Student: What is the starting design, and how does it sit on its target?

Tutor: It is a 65-residue minibinder against a DUF7674 domain-containing protein from Hymenobacter. Nothing here has been made or tested; structures and outcomes alike are predictions.

Target, possibly one domain of the protein: MISPTHVKEFLVSHFPELAPELNVPENQHSLPRQLRIFAVFTQQAAEEGSLTTLKECLVVADLLRAEDEQLAHAIQNTYLRGLHFKQNAYSAQLARLLMPTQLYAVFARN

Starting binder: MAEKIRKAIEEGGGDPDIIVAAFLMLAEKEGLSIEEARKLAEKHFKDLPEVKEKAEEVLDEMEKN

Predicted structure:
């Protein structure tokens, strides 16, 4: 079970390169700041064409969304809003192709 | 173009979603129309029926907009 207070550790376990930024004092106890960092990391993977990393990010986001109602709201309102996948027809299809079904349902409604 | 598509297939590691996503990013970078992308998918994915079917589904959805 992933509680809102353990999101940083969960993200670092999947993406160790986020540890320096997530462990900055301003970020390490703030769920919104942690999810904004994660959204930026996800968007960078998309822009760089790192599609395996991008898919892993989206799977992790869906896991967090499913664990807890507070996390579901944070994923919807912070993480997904930080993604820029609706800018053209091709980038919109990346979301459709790579997001788990329930995450995509939330993303498509935003 | 053929070599770039071949690389996208290799980097997908057998995952049709990633292969098609890589293909779409390439099509965008090259400025292809949907019809041009469809012809390339037909040519290069003919031996990968799951990938071809998914690519055609996505391109069909793009045309509805």
């Amino acid at each position: 079970m992933i509680s809102p207070t353990h999101v940083k550790e969960f993200l670092v376990s999947h993406f160790p390169e986020l540890a320096p930024e997530l462990n900055v004092p301003e970020n390490q106890h703030s769920l919104p700041r942690q999810l904004r960092i994660f959204a930026v990391f996800t968007q960078q993977a998309a822009e760089e064409g790192s599609l395996t990393t991008l898919k892993e990010c989206l799977v992790v986001a869906d896991l967090l969304r499913a664990e807890d109602e507070q996390l579901a709201h944070a994923i919807q309102n912070t993480y997904l809003r930080g993604l820029h996948f609706k800018q053209n027809a091709y980038s919109a299809q990346l979301a459709r192709l790579l997001m788990p079904t329930q995450l995509y349902a939330v993303f498509a409604r935003n | 173009m053929a070599e770039k598509i071949r690389k996208a297939i290799e980097e997908g590691g057998g995952d049709p979603d990633i292969i098609v996503a890589a293909f779409l990013m390439l099509a965008e970078k090259e400025g292809l129309s949907i019809e041009e992308a469809r012809k390339l998918a037909e040519k290069h994915f003919k031996d990968l029926p799951e990938v071809k079917e998914k690519a055609e589904e996505v391109l069909d959805e793009m045309e509805k907009n």

The binder's second helix lies across a largely helical patch that includes target Leu51, Tyr90, Leu94, Leu97 and Leu98. Its fourth helix adds contacts around target Gln93, while binder Asp15 and Asp17 form salt bridges with target Lys55. This design is our initial template, the best so far, on which edits are made.

Student: What happens with Asp15Tyr, Ala27Pro and Glu28Gln together?

Tutor: Asp15 pairs with target Lys55, Ala27 and Glu28 rest against target Tyr90, and Glu28 hydrogen-bonds to target Asn88. Predicted binding is greatly reduced, and no reliable pose emerges. Losing a salt bridge or putting proline in a helix could each hurt, but the trial cannot separate them.

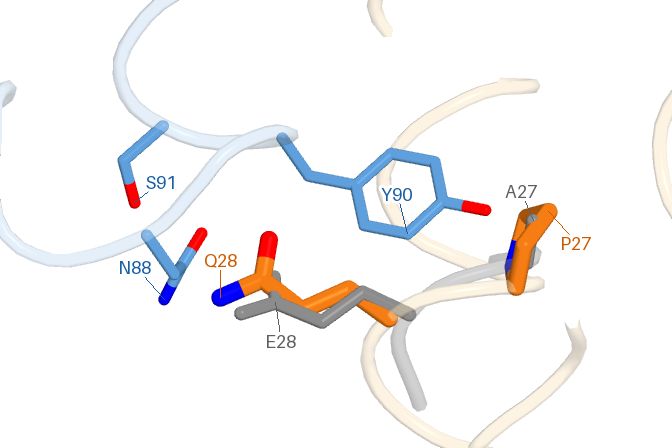
Glu28Gln and Ala27Pro near target Asn88, Tyr90 and Ser91, with old side chains gray, new ones orange and target residues blue. Each close-up shows one of several predicted models, with close polar atoms joined by dashes; the description keeps to bonds found in a majority of the models.

Student: And Ala21Glu?

Tutor: Ala21 touches target Leu98. The edit is predicted to be strongly deleterious, leaving the binder without a dependable placement. A larger, charged side chain probably fits poorly among the target's leucines.

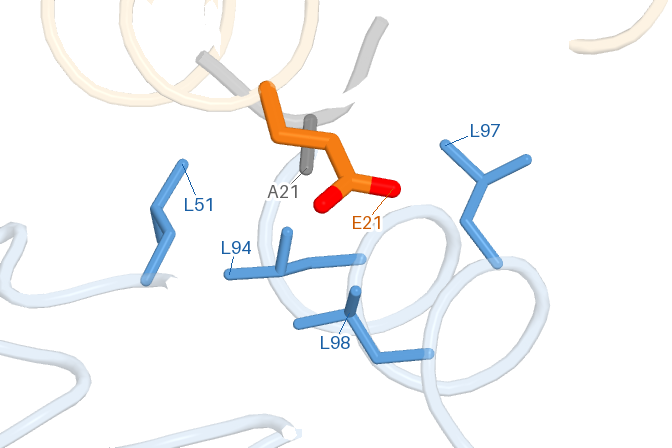
Ala21Glu with target Leu51, Leu94, Leu97 and Leu98.

Student: How about Ala27Leu, Lys54Tyr and Glu57Arg?

Tutor: Ala27 meets target Tyr90, Lys54 meets target Leu97, and Glu57 has no lasting contact. This variant is less likely to bind, by the model. Leu27 only grazes Tyr90, Tyr54 keeps Leu97, and Arg57 finds no steady partner. Binder Val58 also loses Leu97, so the added bulk seems to buy nothing.

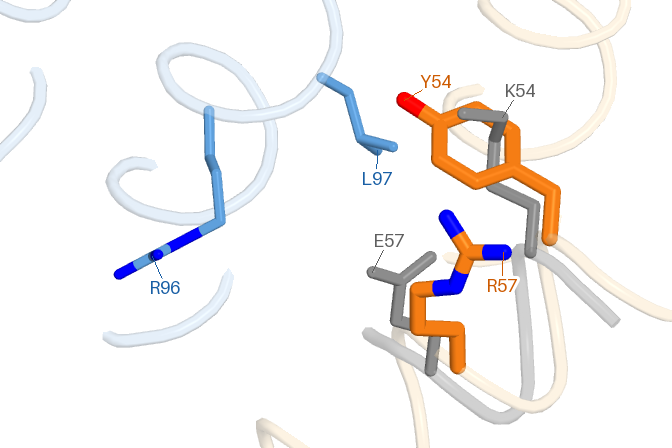
Lys54Tyr and Glu57Arg near target Arg96 and Leu97.

Student: What about Asp17Asn, Met25His and Val58Ala?

Tutor: Asp17 pairs with target Lys55. Met25 touches target Gly49, Leu51 and Leu94, and Val58 touches target Gln93 and Leu97. Predicted binding is greatly improved, and this becomes the template. Asn17 now lies against Leu97 and hydrogen-bonds to its backbone. His25 retains Gly49 and Ala58 retains Gln93, while binder Leu24 gains Gln93 and binder Lys54 loses Leu97. The helices may settle more comfortably, though no single edit can take the credit.

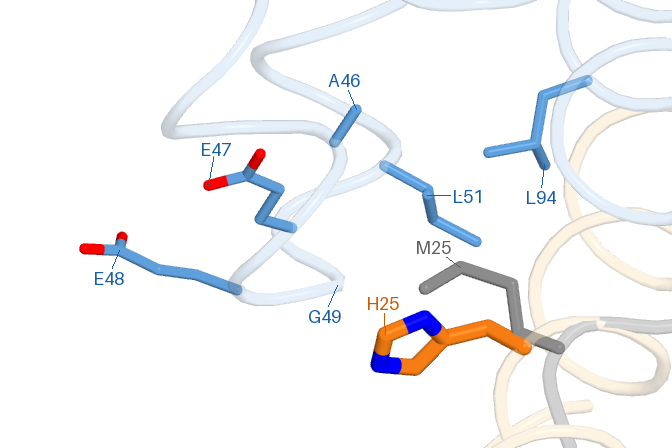
Met25His with target Glu48, Gly49, Leu51 and Leu94.

Student: What does Ala22Lys do?

Tutor: Ala22 scarcely reaches target Leu51. The edit is predicted to be beneficial and is carried forward. Lys22 makes real contact with Leu51, probably through the hydrocarbon stretch of its side chain, which can cover a leucine while the charged tip stays in water.

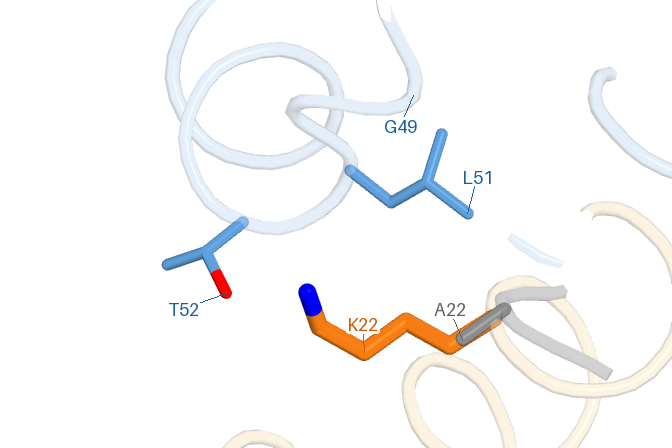
Ala22Lys beside target Gly49, Leu51 and Thr52.

Student: And Leu24Ser?

Tutor: Leu24 leans on target Tyr90. With serine, the binder is much less likely to bind, by the model. Ser24 has no steady contact, and binder His25 loses both target Gly49 and a hydrogen bond it makes to Tyr90 in the template. New contacts from the fourth helix to target Gln93 and Arg96 apparently cannot replace the nonpolar cover on that ring.

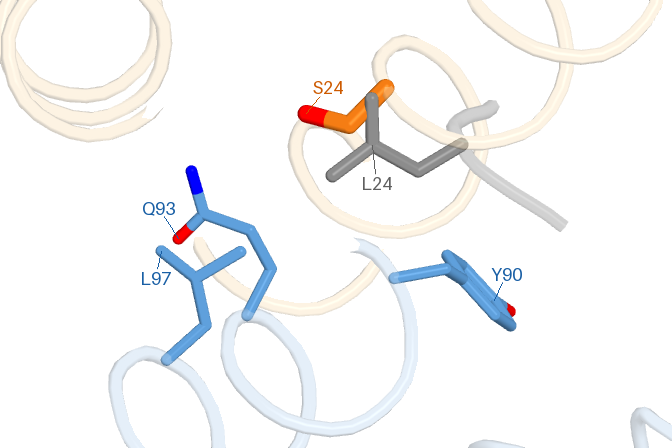
Leu24Ser near target Tyr90, Gln93 and Leu97.

Student: What about Leu24Gln at the same position?

Tutor: This again replaces the leucine against target Tyr90. Predicted binding falls sharply, with no trustworthy pose. Glutamine is much closer to leucine in size than serine is, so the two results suggest that nonpolar character matters here.

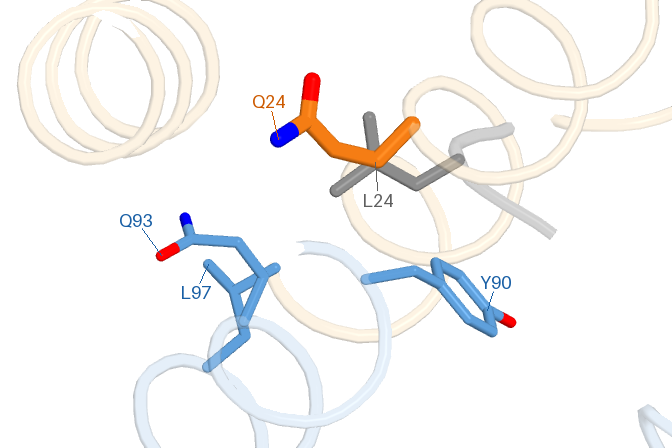
Leu24Gln near target Tyr90, Gln93 and Leu97.

Student: How does Ala21Val fare?

Tutor: The template's alanine touches target Leu98. Valine is predicted to be highly deleterious. It keeps Leu98 and reaches target Leu51, Tyr90, Leu94 and Leu97, but binder Ile18 loses target Lys55, and His25 loses target Gly49 and its hydrogen bond to Tyr90. The extra bulk probably nudges the helix out of place.

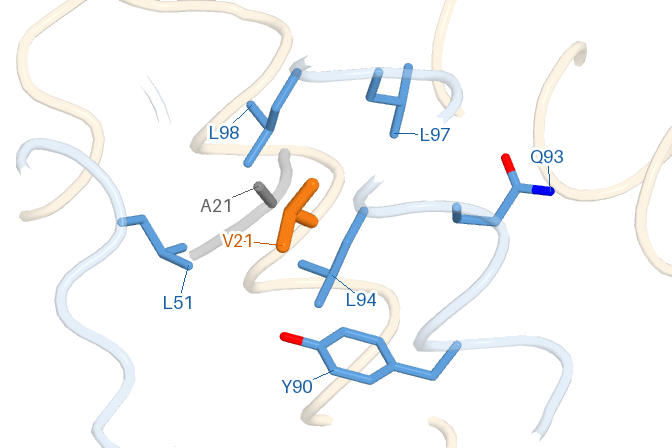
Ala21Val among target Leu51, Tyr90, Leu94, Leu97 and Leu98.

Student: And Ala21Leu?

Tutor: The same alanine by target Leu98 is replaced, and predicted binding is again greatly reduced. Leu21 reaches the surrounding target leucines and Gln93, while Ile18 and His25 suffer the same losses as with valine. Touching more of the target need not mean fitting it better.

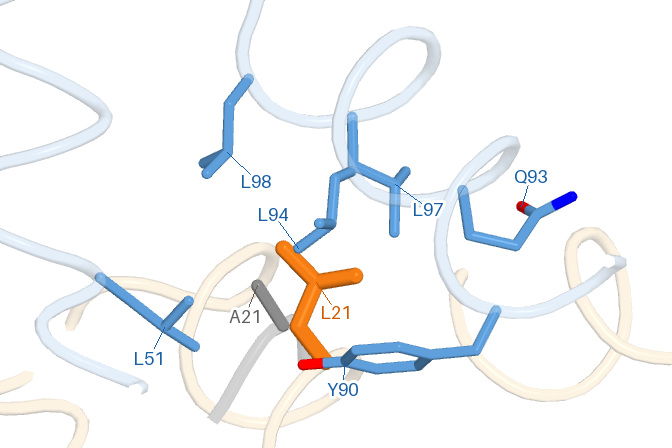
Ala21Leu among target Leu51, Gln93, Leu94, Leu97 and Leu98.

Student: What of Ala21Phe?

Tutor: Here a ring replaces the methyl against target Leu98. The model finds this binder far less likely to bind and cannot place it with confidence. Every substitution tried here is larger than alanine, so limited room is the simplest shared explanation.

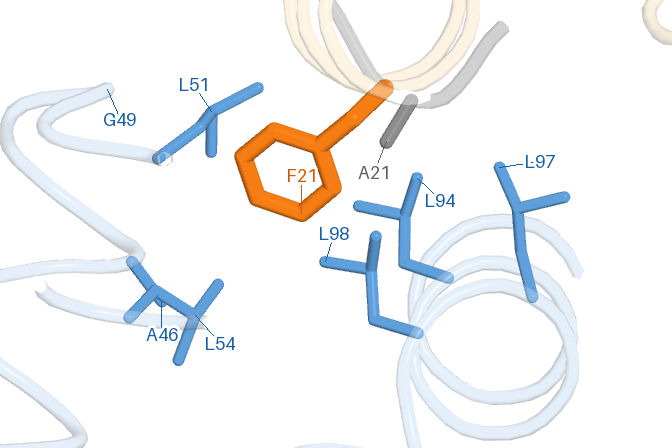
Ala21Phe near target Leu51, Leu94, Leu97 and Leu98.

Student: What happens with Ala58Thr?

Tutor: Ala58 sits against target Gln93. The edit is predicted to be strongly deleterious. Thr58 keeps that contact, but His25 loses its hold on target Tyr90, while binder Ala27, Glu28 and Leu32 regain their starting contacts with target Tyr90 and Asn88. A larger side chain may tip the binder back toward its original seating.

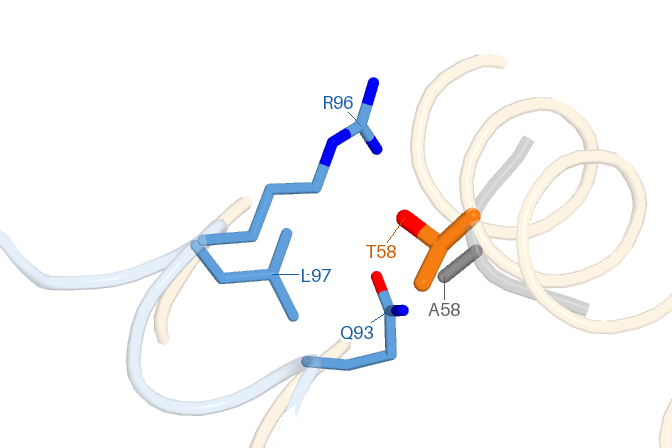
Ala58Thr near target Gln93, Arg96 and Leu97.

Student: And Ile18Leu?

Tutor: In the template, Ile18 lies against target Lys55. Predicted binding is improved, and the edit joins the template. Leu18 contacts target Leu51 and Thr52 instead, and His25 also gains Leu51. Moving the branch farther from the backbone probably suits this nonpolar surface, and leucine generally favors helices too.

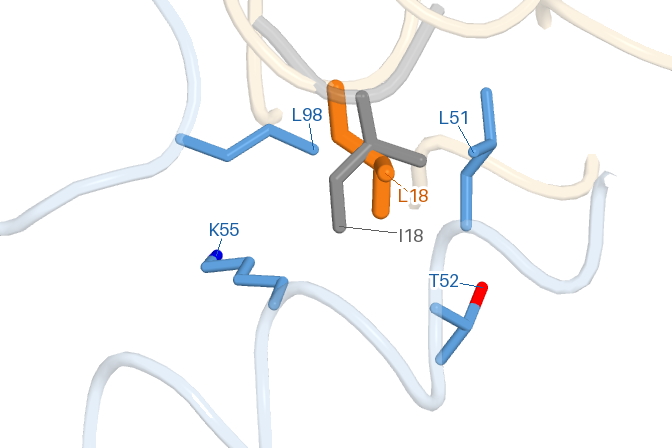
Ile18Leu with target Leu51, Thr52, Lys55 and Leu98.

Student: How about Leu18His, Val20Ala and Ala21Leu together?

Tutor: Leu18 covers target Leu51 and Thr52, Val20 touches target Leu97, and Ala21 touches target Leu98. The combination is much less likely to bind, by the model. His18 keeps only Leu51, Ala20 loses steady contact, and Leu21 presses widely into the site. Binder Lys22 gains a hydrogen bond to the backbone of target Gly49, but the Asp15 salt bridge and His25's bond to target Tyr90 disappear. Ala21Leu is a suspect, given its earlier result, but the others may contribute.

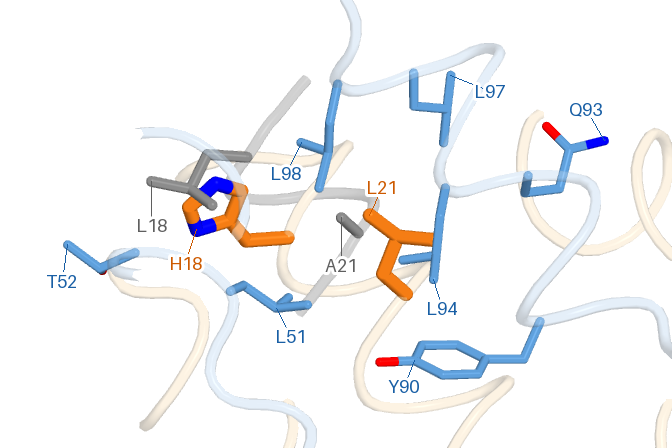
Ala21Leu and Leu18His near target Leu51, Thr52, Leu94, Leu97 and Leu98.

Student: What does Leu18Lys do?

Tutor: It replaces the leucine on target Leu51 and Thr52. Predicted binding drops steeply, and no convincing pose remains. Lysine may be penalized for bringing a charge onto that surface, close to the target's own positive Lys55.

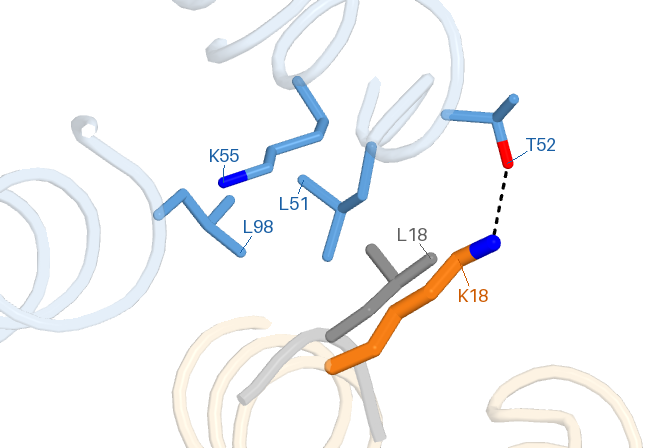
Leu18Lys near target Leu51, Thr52, Lys55 and Leu98.

Student: And Asn17Ser?

Tutor: Asn17 touches target Leu97 and hydrogen-bonds to its backbone. The edit is predicted to be neutral, so the template keeps asparagine. Ser17 retains the contact without the hydrogen bond, suggesting that the bond is dispensable.

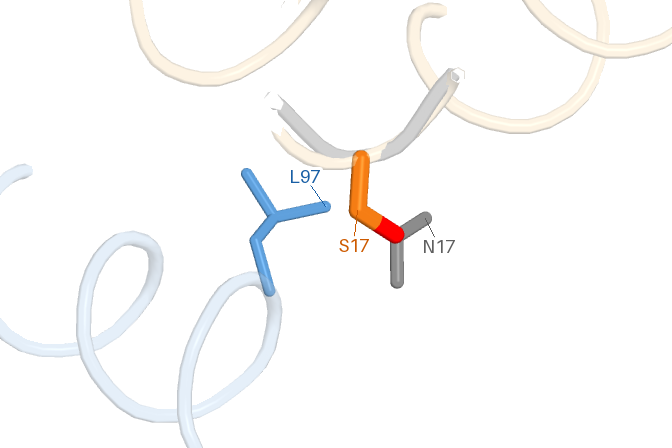
Asn17Ser beside target Leu97.

Student: What about Ala21Leu alone, now that the template has Leu18?

Tutor: Ala21 still meets target Leu98. The edit is predicted to be severely deleterious here as well. Leu21 touches target Leu97 and Leu98, but the binder shifts: Asp15 loses its salt bridge and Asn17 leaves Leu97, despite new contacts farther along the helix. The different neighbor apparently creates no extra room.

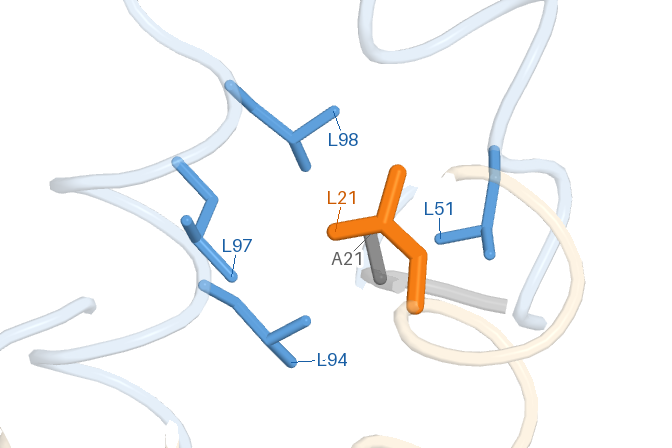
Ala21Leu with target Leu51, Leu94, Leu97 and Leu98.

Student: How does Ala58Leu fare?

Tutor: Ala58 rests on target Gln93. Leucine makes the design far less likely to bind, by the model. It adds target Leu97, but binder Met62 loses target Tyr90. With polar threonine and nonpolar leucine giving similar outcomes, size is the likely problem.

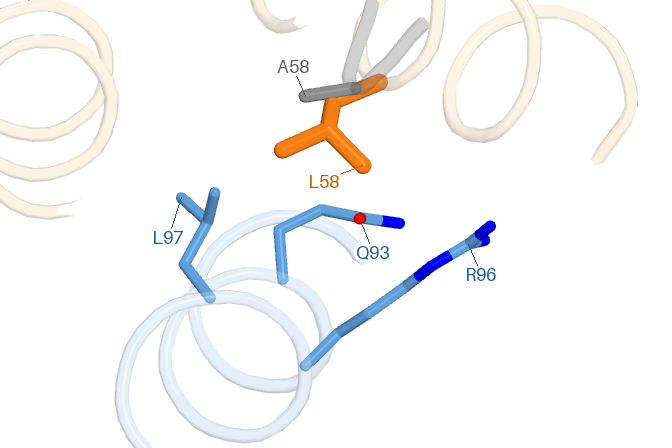
Ala58Leu near target Gln93, Arg96 and Leu97.

Student: What about Leu18Met, Lys22Tyr and Glu28Met?

Tutor: Leu18 touches target Leu51 and Thr52, Lys22 touches Leu51, and Glu28 touches target Tyr90. Predicted binding is reduced. All those contacts persist, Met18 adds target Lys55, and Tyr22 hydrogen-bonds to Thr52. However, Asp15 loses its salt bridge to Lys55 and His25 loses Leu51. Those losses may outweigh the gains, though no single edit can be blamed.

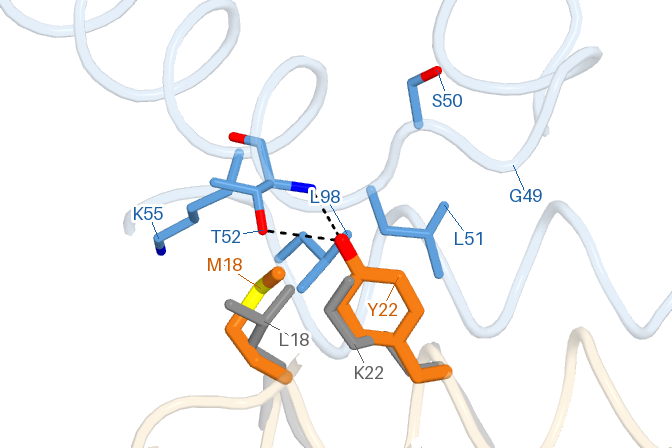
Leu18Met and Lys22Tyr near target Leu51, Thr52 and Lys55.

Student: And Glu28Phe?

Tutor: Glu28 lies against target Tyr90. Predicted binding is essentially unchanged, and the template stays. Phe28 makes the same contact, so this position seems tolerant of quite different chemistry.

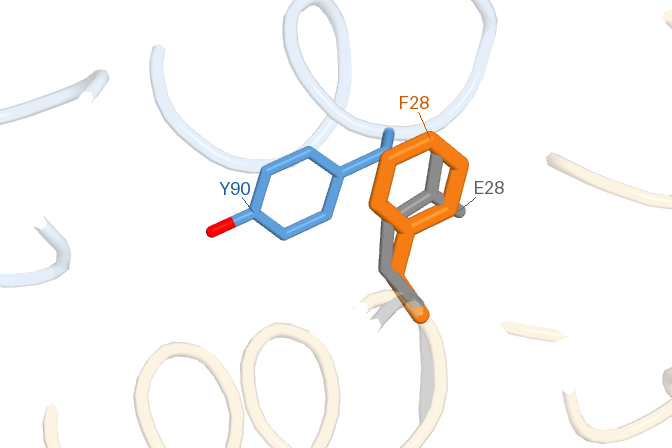
Glu28Phe beside target Tyr90.

Student: Which design is best overall?

Tutor: The template carrying Asp17Asn, Ile18Leu, Ala22Lys, Met25His and Val58Ala. Its predicted binding is greatly improved over the start, and its interface is modelled with confidence.

Final binder: MAEKIRKAIEEGGGDPNLIVAKFLHLAEKEGLSIEEARKLAEKHFKDLPEVKEKAEEALDEMEKN

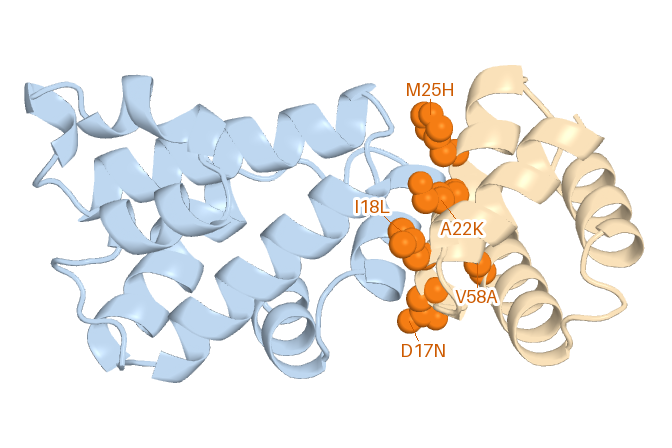
The final complex, with the target pale blue, the binder pale orange and side chains that differ from the start as orange spheres.

Student: So what does this target want from a binder?

Tutor: The predictions favor a close-fitting second helix with nonpolar side chains of the right size: Leu18 against target Leu51 and Thr52, Leu24 against target Tyr90, and little Ala21 against target Leu98. Lys22 adds cover on Leu51. On the fourth helix, they favor another alanine, at 58, against target Gln93.

The best design also has His25 spanning target Gly49, Leu51 and Tyr90, Asp15 paired with target Lys55, Val20 on target Leu97 and Met62 near Tyr90, though no trial isolates their contributions. Position 17 accepts asparagine or serine, and position 28 accepts glutamate or phenylalanine.

The predictions argue against enlarging 21 or 58, making 24 polar, or putting lysine at 18. New contacts here are often a poor trade when they disturb the ones already in place.